# Antibody replacements against a Mesorhizobium multi-ubiquitin domain-containing protein

The starting design is an antibody Fv that sits across a short helix and its flanking loops on the target, a multi-ubiquitin domain-containing protein from Mesorhizobium.

Target: MGVSERPKRTVVINGQAFEVAVAHLSQLQIRTLANLSPEDDLILEVSGGADRVLAPDERIELSSDVTHVFSRPQTSFG

Starting design: VH: QVQLQESGPGLVKPSQTLSLTCSFSGFSDLAFIYGIGWIRQPSGKGLEWLAYISSKGETKYNPSLKSRLTISKDTSKNQVSLKITSVTAADTAVYFCARSLQMIYDYWGQGTLVTVSS VL: DIQMTQSTSSLSASVGDRVTITCRASQRIDSWLAWYQQKPGKAVKLLIYYARSLESGVPSRFSGSGSGTDYTLTISSLQQEDFATYFCQQADELPPTFGQGTKLEIK

The two are predicted to dock like this:
């Protein structure tokens, strides 16, 4: 048997965990997984720093560590 | 690598049923979030969405054609089929299948021309 | 159904030009908008989703903007390979609907 599975990675979106076997997720994929609005910002939690708003075309890289993403309504400035 | 390919009869007589097949591959590790839709383009006209089927088999149809449309999937073959009953010349078009995320179509087949001859 | 209107059916431009294509929805679609490129003999290509998010592999000279009912696709410096027909599509409610298309032609 020659087929090996890709490593599974965990992304937590608005507190809900998803296990996926991909190294990257596009915003279209993230919003589809968690059924999110395009009008919300996606926020990447950064260990030991300020959380970061994803740019519109930005993909997230998944690692063996759990990745945490939140969505929230866009700020009044944007 | 994501690929979609339409297969159809080329020529269909009026009043008959048009059957189309979409064969797809390369959805890989996220296959469960994708659906397949059918979109057609009559010559010299715009694009018209026809139907959609989710990875779990949930179906949606364009209300303007709903009574004539049936979309189904064969999970064992990575194939989706569309049937259109009682065809007329108005059903002459290029038919595309495409992969769907939230009704946004990120990969499309090349299209297959179907002509309804009278 | 939500009607999508591309007021310009044909647009002439030269290589290097900045080109803007517009799309209007008959009701608010709140950034549930995609832009597609269609060339004869080739598969339709997704360029922009969610009004402003660039699809992977699409050149950065393409950008999208707009909100509510009014949306715009911009090509910042037109290249030879960009001559094609461009469609907008709303994904806010069923059925998804497309604009009539804007054919971008060489001047």
């Amino acid at each position: 048997m020659g087929v090996s599975e890709r490593p599974k990675r965990t992304v937590v979106i608005n507190g809900q965990a998803f296990e996926v076997a991909v190294a990257h997720l596009s915003q279209l994929q993230i919003r589809t997984l968690a059924n999110l609005s395009p009008e919300d910002d996606l926020i990447l939690e950064v260990s030991g720093g300020a959380d970061r708003v994803l740019a519109p075309d930005e993909r997230i890289e998944l690692s063996s560590d759990v990745t945490h993403v939140f969505s929230r309504p866009q700020t009044s400035f944007g | 690598q994501v690929q979609l390919q339409e297969s159809g009869p080329g020529l269909v007589k009026p009043s008959q049923t048009l059957s189309l097949t979409c064969s797809f591959s390369g959805f890989s590790d996220l296959a469960f979030i994708y659906g397949i839709g059918w979109i057609r383009q009559p010559s010299g006209k715009g694009l018209e969405w026809l139907a959609y089927i989710s990875s779990k088999g949930e179906t949606k149809y364009n209300p303007s054609l709903k009574s004539r449309l049936t979309i189904s999937k064969d999970t064992s073959k990575n194939q989706v089929s569309l049937k259109i009953t009682s065809v007329t010349a108005a059903d002459t078009a290029v038919y595309f299948c495409a992969r769907s995320l939230q009704m946004i179509y990120d990969y499309w087949g090349q299209g297959t021309l179907v002509t309804v001859s009278s | 159904d939500i009607q999508m209107t591309q007021s310009t059916s044909s647009l002439s431009a030269s290589v290097g030009d900045r080109v803007t294509i517009t799309c209007r929805a008959s009701q608010r679609i709140d950034s549930w908008l995609a832009w597609y490129q269609q060339k004869p003999g080739k598969a339709v290509k997704l360029l922009i989703y969610y009004a402003r998010s660039l699809e992977s592999g699409v050149p950065s000279r393409f950008s999208g903007s707009g909100s509510g009912t009014d949306y715009t696709l911009t090509i910042s410096s037109l290249q030879q390979e960009d001559f094609a027909t461009y469609f907008c599509q709303q994904a806010d409610e069923l059925p998804p609907t497309f604009g009539q298309g804007t054919k971008l032609e060489i001047k």

Numbering is sequential along each chain. Heavy-chain loops cover the target's helix around Gln29, while light-chain loops reach its Pro38 and Pro56. Every structure and outcome here is a computational estimate rather than a measurement. Each round makes replacements in the parent sequence, the best design so far.

## Around CDR-H1

Q: Heavy-chain Asp29 forms a salt bridge with target Arg6 and touches Ala21 and Val22. What does D29M do?

A: The modelled interaction gets far weaker, with no reliable pose. Methionine is uncharged, so losing the salt bridge is a likely cause.

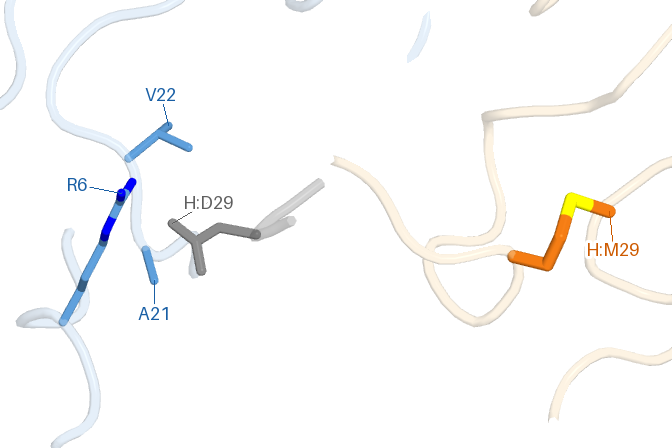
Heavy-chain D29M overlaid on the parent pose, with the old side chain gray, the new orange, and target Arg6, Ala21 and Val22 blue. These views use one predicted model apiece and draw its polar contacts as dashes; some don't hold up in repeat predictions, and the text doesn't count them.

Q: Heavy-chain Leu30 rests against target Val20, Val22 and Gln29. How does L30K fare?

A: The modelled interaction becomes much weaker. The pose is uncertain, but lysine's charge probably suits the two nonpolar valines poorly.

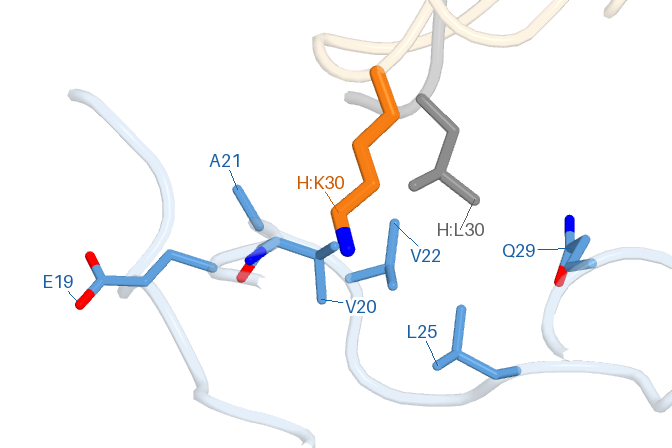
Heavy-chain L30K overlaid on the parent pose near target Val20, Val22 and Gln29.

Q: What about heavy-chain I33R with light-chain S31T/L54F? Ile33 contacts target Gln29 and Leu33, Ser31 touches target Pro38 and hydrogen-bonds to Glu39, and Leu54 grazes target Asp57.

A: The result is a far weaker modelled interaction, without a dependable pose. Arginine against a leucine is one suspect among three changes.

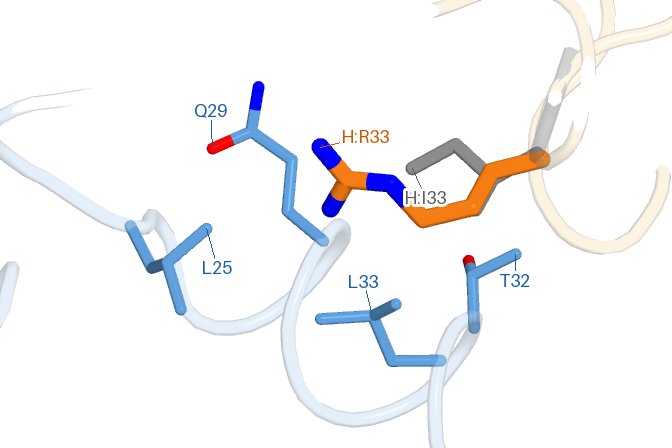
Heavy-chain I33R overlaid on the parent pose near target Gln29 and Leu33.

## CDR-H3 and its neighbours

Q: Heavy-chain Gln102 hydrogen-bonds to the target backbone at Arg31 and Leu36 and touches Thr32. Light-chain framework Tyr49 meets target Leu28. What follows from heavy-chain Q102L with light-chain Y49K?

A: The modelled interaction weakens sharply, and no clear pose emerges. Leucine's side chain cannot hydrogen-bond, and lysine brings charge to a nonpolar contact; either could be responsible.

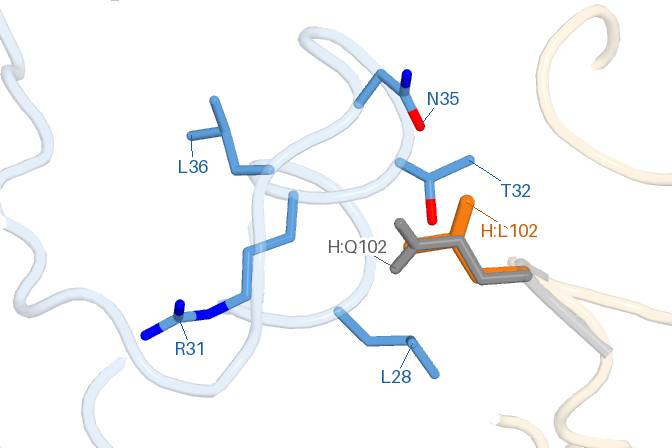
Heavy-chain Q102L overlaid on the parent pose near target Arg31, Thr32 and Leu36.

Q: Light-chain Asp30 touches target Glu39, and light-chain Ser53 hydrogen-bonds to the backbone of target Pro56. What does D30N/S53N change?

A: The modelled interaction stays about level, so the parent sequence stands. Both contacts persist and Asn53 adds a hydrogen bond to target Gln27, perhaps offset by losses elsewhere, including heavy-chain Gln102's bond to target Leu36.

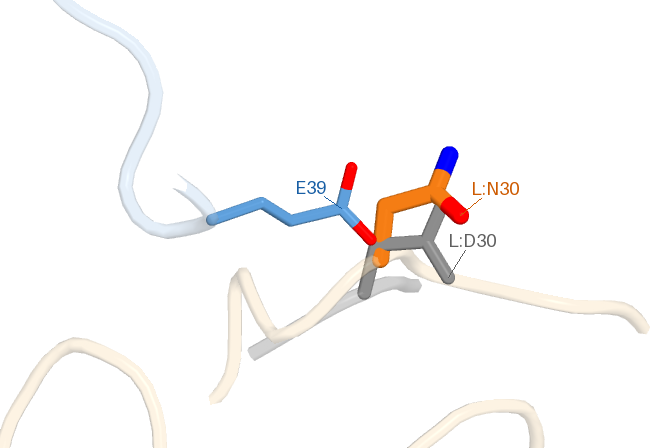
Light-chain D30N beside target Glu39.

Q: How does heavy-chain F32Y/I33L/L101F fare? On the target helix, Phe32 meets Leu33, Ile33 meets Gln29 and Leu33, and Leu101 meets Leu28 and Thr32.

A: The modelled interaction gets weaker, with no trustworthy pose. Although the replacements stay largely hydrophobic, their shapes may fit the helix less well.

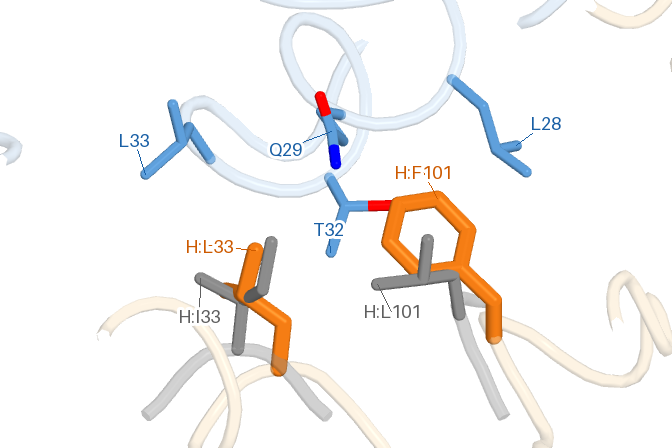
Heavy-chain I33L/L101F near target Leu28, Gln29, Thr32 and Leu33.

## CDR-L2 and surrounding loops

Q: Light-chain Ser53 bonds to the target backbone at Pro56, while light-chain Leu54 skims target Asp57. What happens with S53R/L54F?

A: A weaker modelled interaction results. The new contacts are uncertain; two larger side chains may crowd this edge.

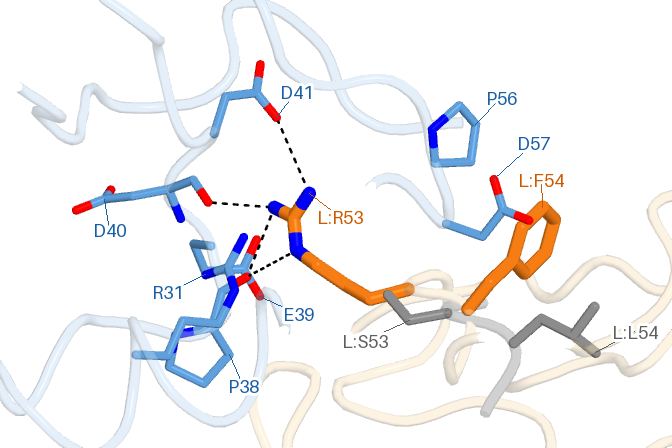
Light-chain S53R/L54F near target Pro56 and Asp57.

Q: Heavy-chain Ser28 has no lasting target contact, whereas light-chain Tyr50 lies against target Leu28, Arg31 and Pro38. What do heavy-chain S28E and light-chain Y50F do together?

A: The modelled interaction gets stronger, and both enter the parent sequence. Phe50 keeps the same partners, while Glu28 makes no stable contact here. Heavy-chain Gln102 trades its hydrogen bond to target Leu36 for one to Thr32. Dropping the hydroxyl may suit this partly nonpolar patch, but neither replacement is tested alone.

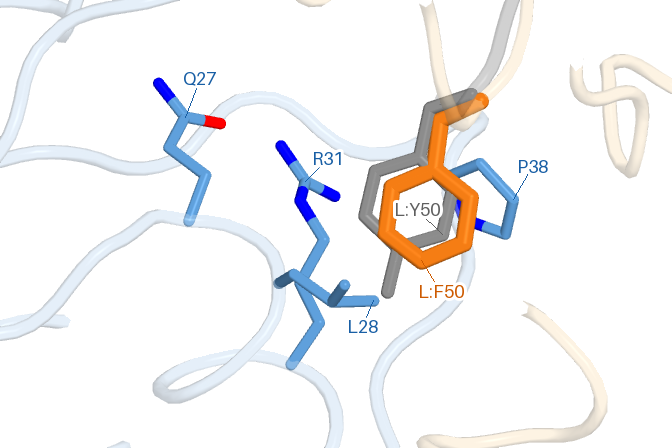
Light-chain Y50F near target Leu28, Arg31 and Pro38.

Q: What about heavy-chain Y105F with light-chain D30K/L94T? Of the old residues, only Asp30 consistently touches the target, at Glu39.

A: Together they make the modelled interaction stronger and are carried forward. Lys30 still touches target Glu39, while Phe105 and Thr94 make no steady contact. Light-chain Leu54 settles against target Asp57, and light-chain Ser31 loses its hydrogen bond. A positive charge near Glu39 may help, though credit cannot be assigned.

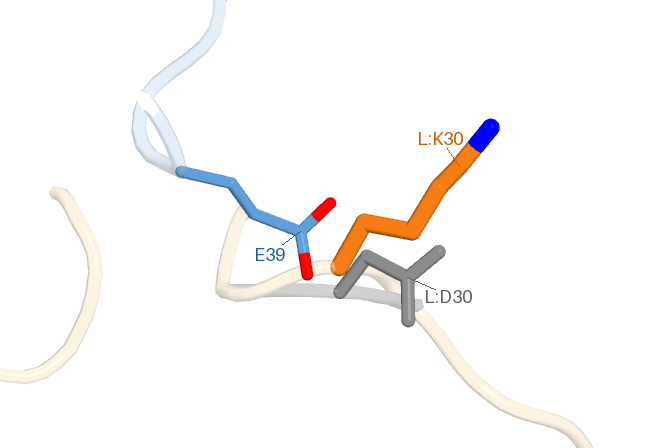
Light-chain D30K beside target Glu39.

Q: Light-chain Arg52 leans on target Pro56. What does R52K do?

A: The modelled interaction is essentially unchanged, and arginine stays. Lysine keeps the charge and the contact, which may suffice, although light-chain Leu54 loses its packing against target Asp57.

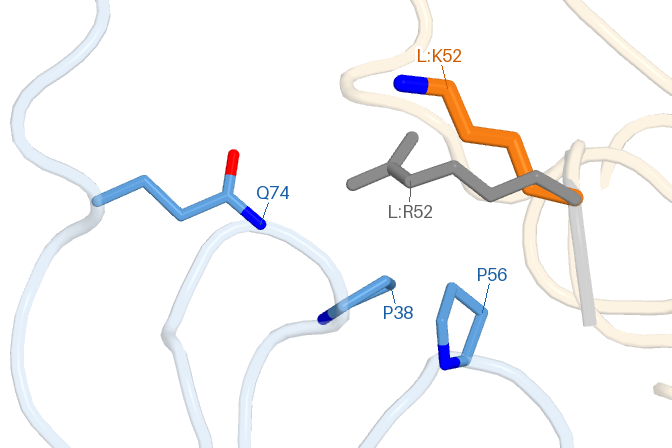
Light-chain R52K near target Pro38, Pro56 and Gln74.

Q: In the parent sequence, light-chain Leu54 rests on target Asp57. How does L54I fare?

A: The modelled interaction gets weaker. Isoleucine only brushes Asp57, perhaps because it branches closer to the backbone.

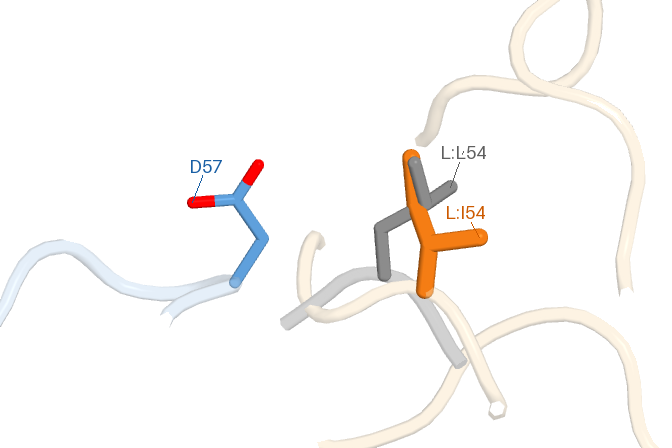
Light-chain L54I beside target Asp57.

## The rims of the interface

Q: Light-chain Asp92, in CDR-L3, has no steady partner on the target. What follows from D92K?

A: The modelled interaction grows stronger, and Lys92 joins the parent sequence. It too lacks a partner, but light-chain Lys30 gains a salt bridge with target Glu39, light-chain Trp32 reaches target Ser37, and heavy-chain Gln102 switches its bond back to target Leu36. The effect seems indirect: removing a negative charge may free Lys30 to pair with Glu39.

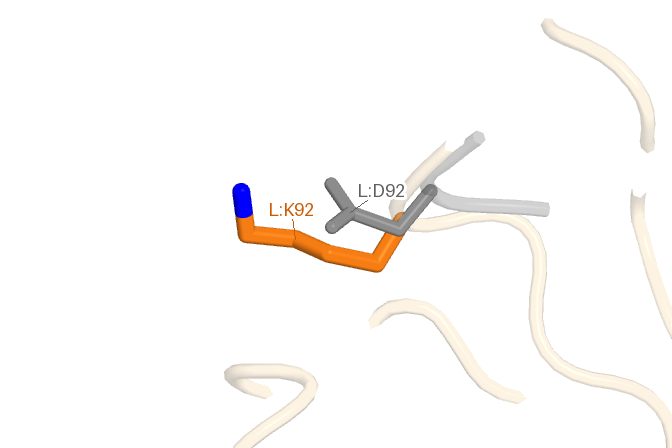
Light-chain D92K, with no target residue close enough to draw.

Q: Heavy-chain Glu28 now forms a salt bridge with target Arg6, as light-chain Lys30 does with target Glu39. What about heavy-chain E28Y with light-chain K30R?

A: The modelled interaction holds about steady, and neither is kept. Arg30 preserves its bridge while Tyr28 merely grazes Arg6, suggesting that Glu28's bridge is dispensable.

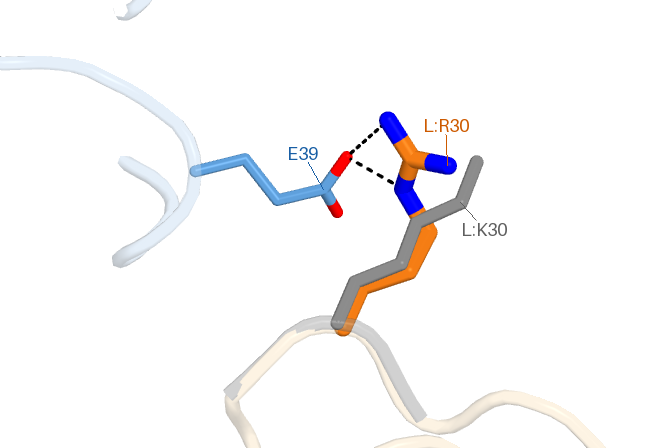
Light-chain K30R beside target Glu39.

Q: Light-chain Ser31 now only skims target Pro38. What does S31E do?

A: There is little change in the modelled interaction, so serine remains. Glu31 brushes target Pro38 and Gln74, probably too lightly to matter.

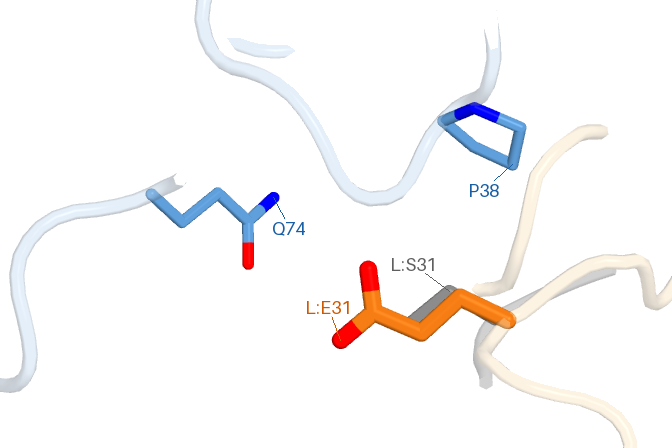
Light-chain S31E near target Pro38 and Gln74.

Q: How does heavy-chain L30W with light-chain K30S/F50Y fare? Leu30 contacts target Val20, Val22 and Gln29, Lys30 pairs with target Glu39, and Phe50 meets target Leu28, Arg31 and Pro38.

A: The modelled interaction gets far weaker. Trp30 exchanges target Val20 for Leu25, and heavy-chain Ile33 loses target Gln29. Ser30 makes a hydrogen bond in place of the salt bridge, while Tyr50 keeps the same partners. Tryptophan's bulk, the lost charge and the restored hydroxyl could each contribute.

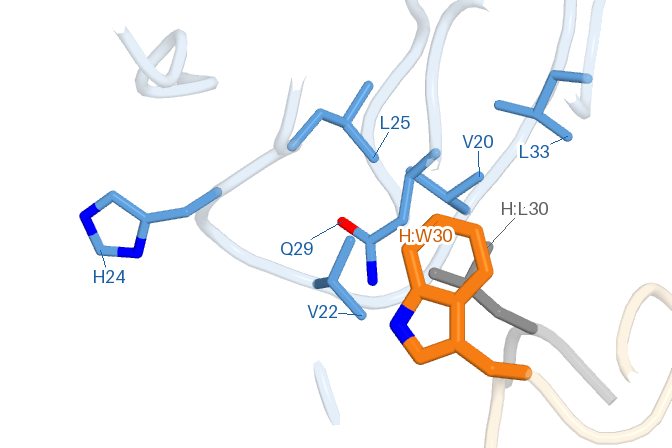
Heavy-chain L30W near target Val20, Val22, Leu25 and Gln29.

## The whole interface

The best design carries heavy-chain S28E/Y105F and light-chain D30K/Y50F/D92K/L94T, and its modelled interaction is far stronger than the starting design's.

Final design: VH: QVQLQESGPGLVKPSQTLSLTCSFSGFEDLAFIYGIGWIRQPSGKGLEWLAYISSKGETKYNPSLKSRLTISKDTSKNQVSLKITSVTAADTAVYFCARSLQMIFDYWGQGTLVTVSS VL: DIQMTQSTSSLSASVGDRVTITCRASQRIKSWLAWYQQKPGKAVKLLIYFARSLESGVPSRFSGSGSGTDYTLTISSLQQEDFATYFCQQAKETPPTFGQGTKLEIK

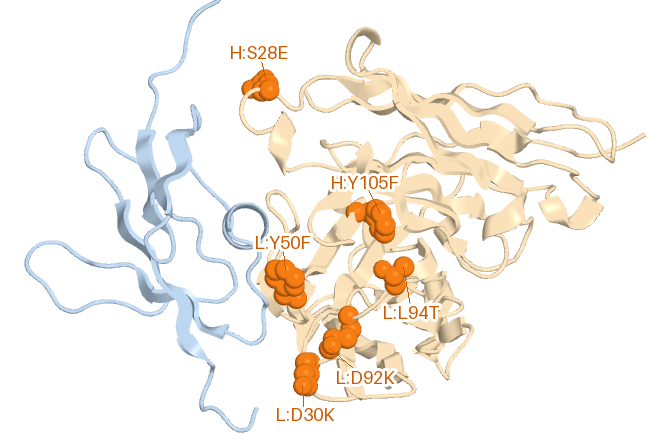
The final complex, with the target pale blue, the binder pale orange and changed side chains as orange spheres.

The predictions favor hydrophobic cover for the target helix from heavy-chain Phe32, Ile33, Leu101 and Ile104 and light-chain Tyr49 and Phe50, with hydrogen bonds from heavy-chain Tyr34 and Gln102. At one rim, they favor acidic heavy-chain Asp29 facing target Arg6 and nonpolar heavy-chain Leu30 on the target's valines. At the other, they favor lysine or arginine at light-chain 30 facing target Glu39, supported by light-chain Lys92, with leucine kept at light-chain 54. They disfavor removing Asp29's charge and, judging mostly from combined replacements, adding charge or bulk to the hydrophobic contacts.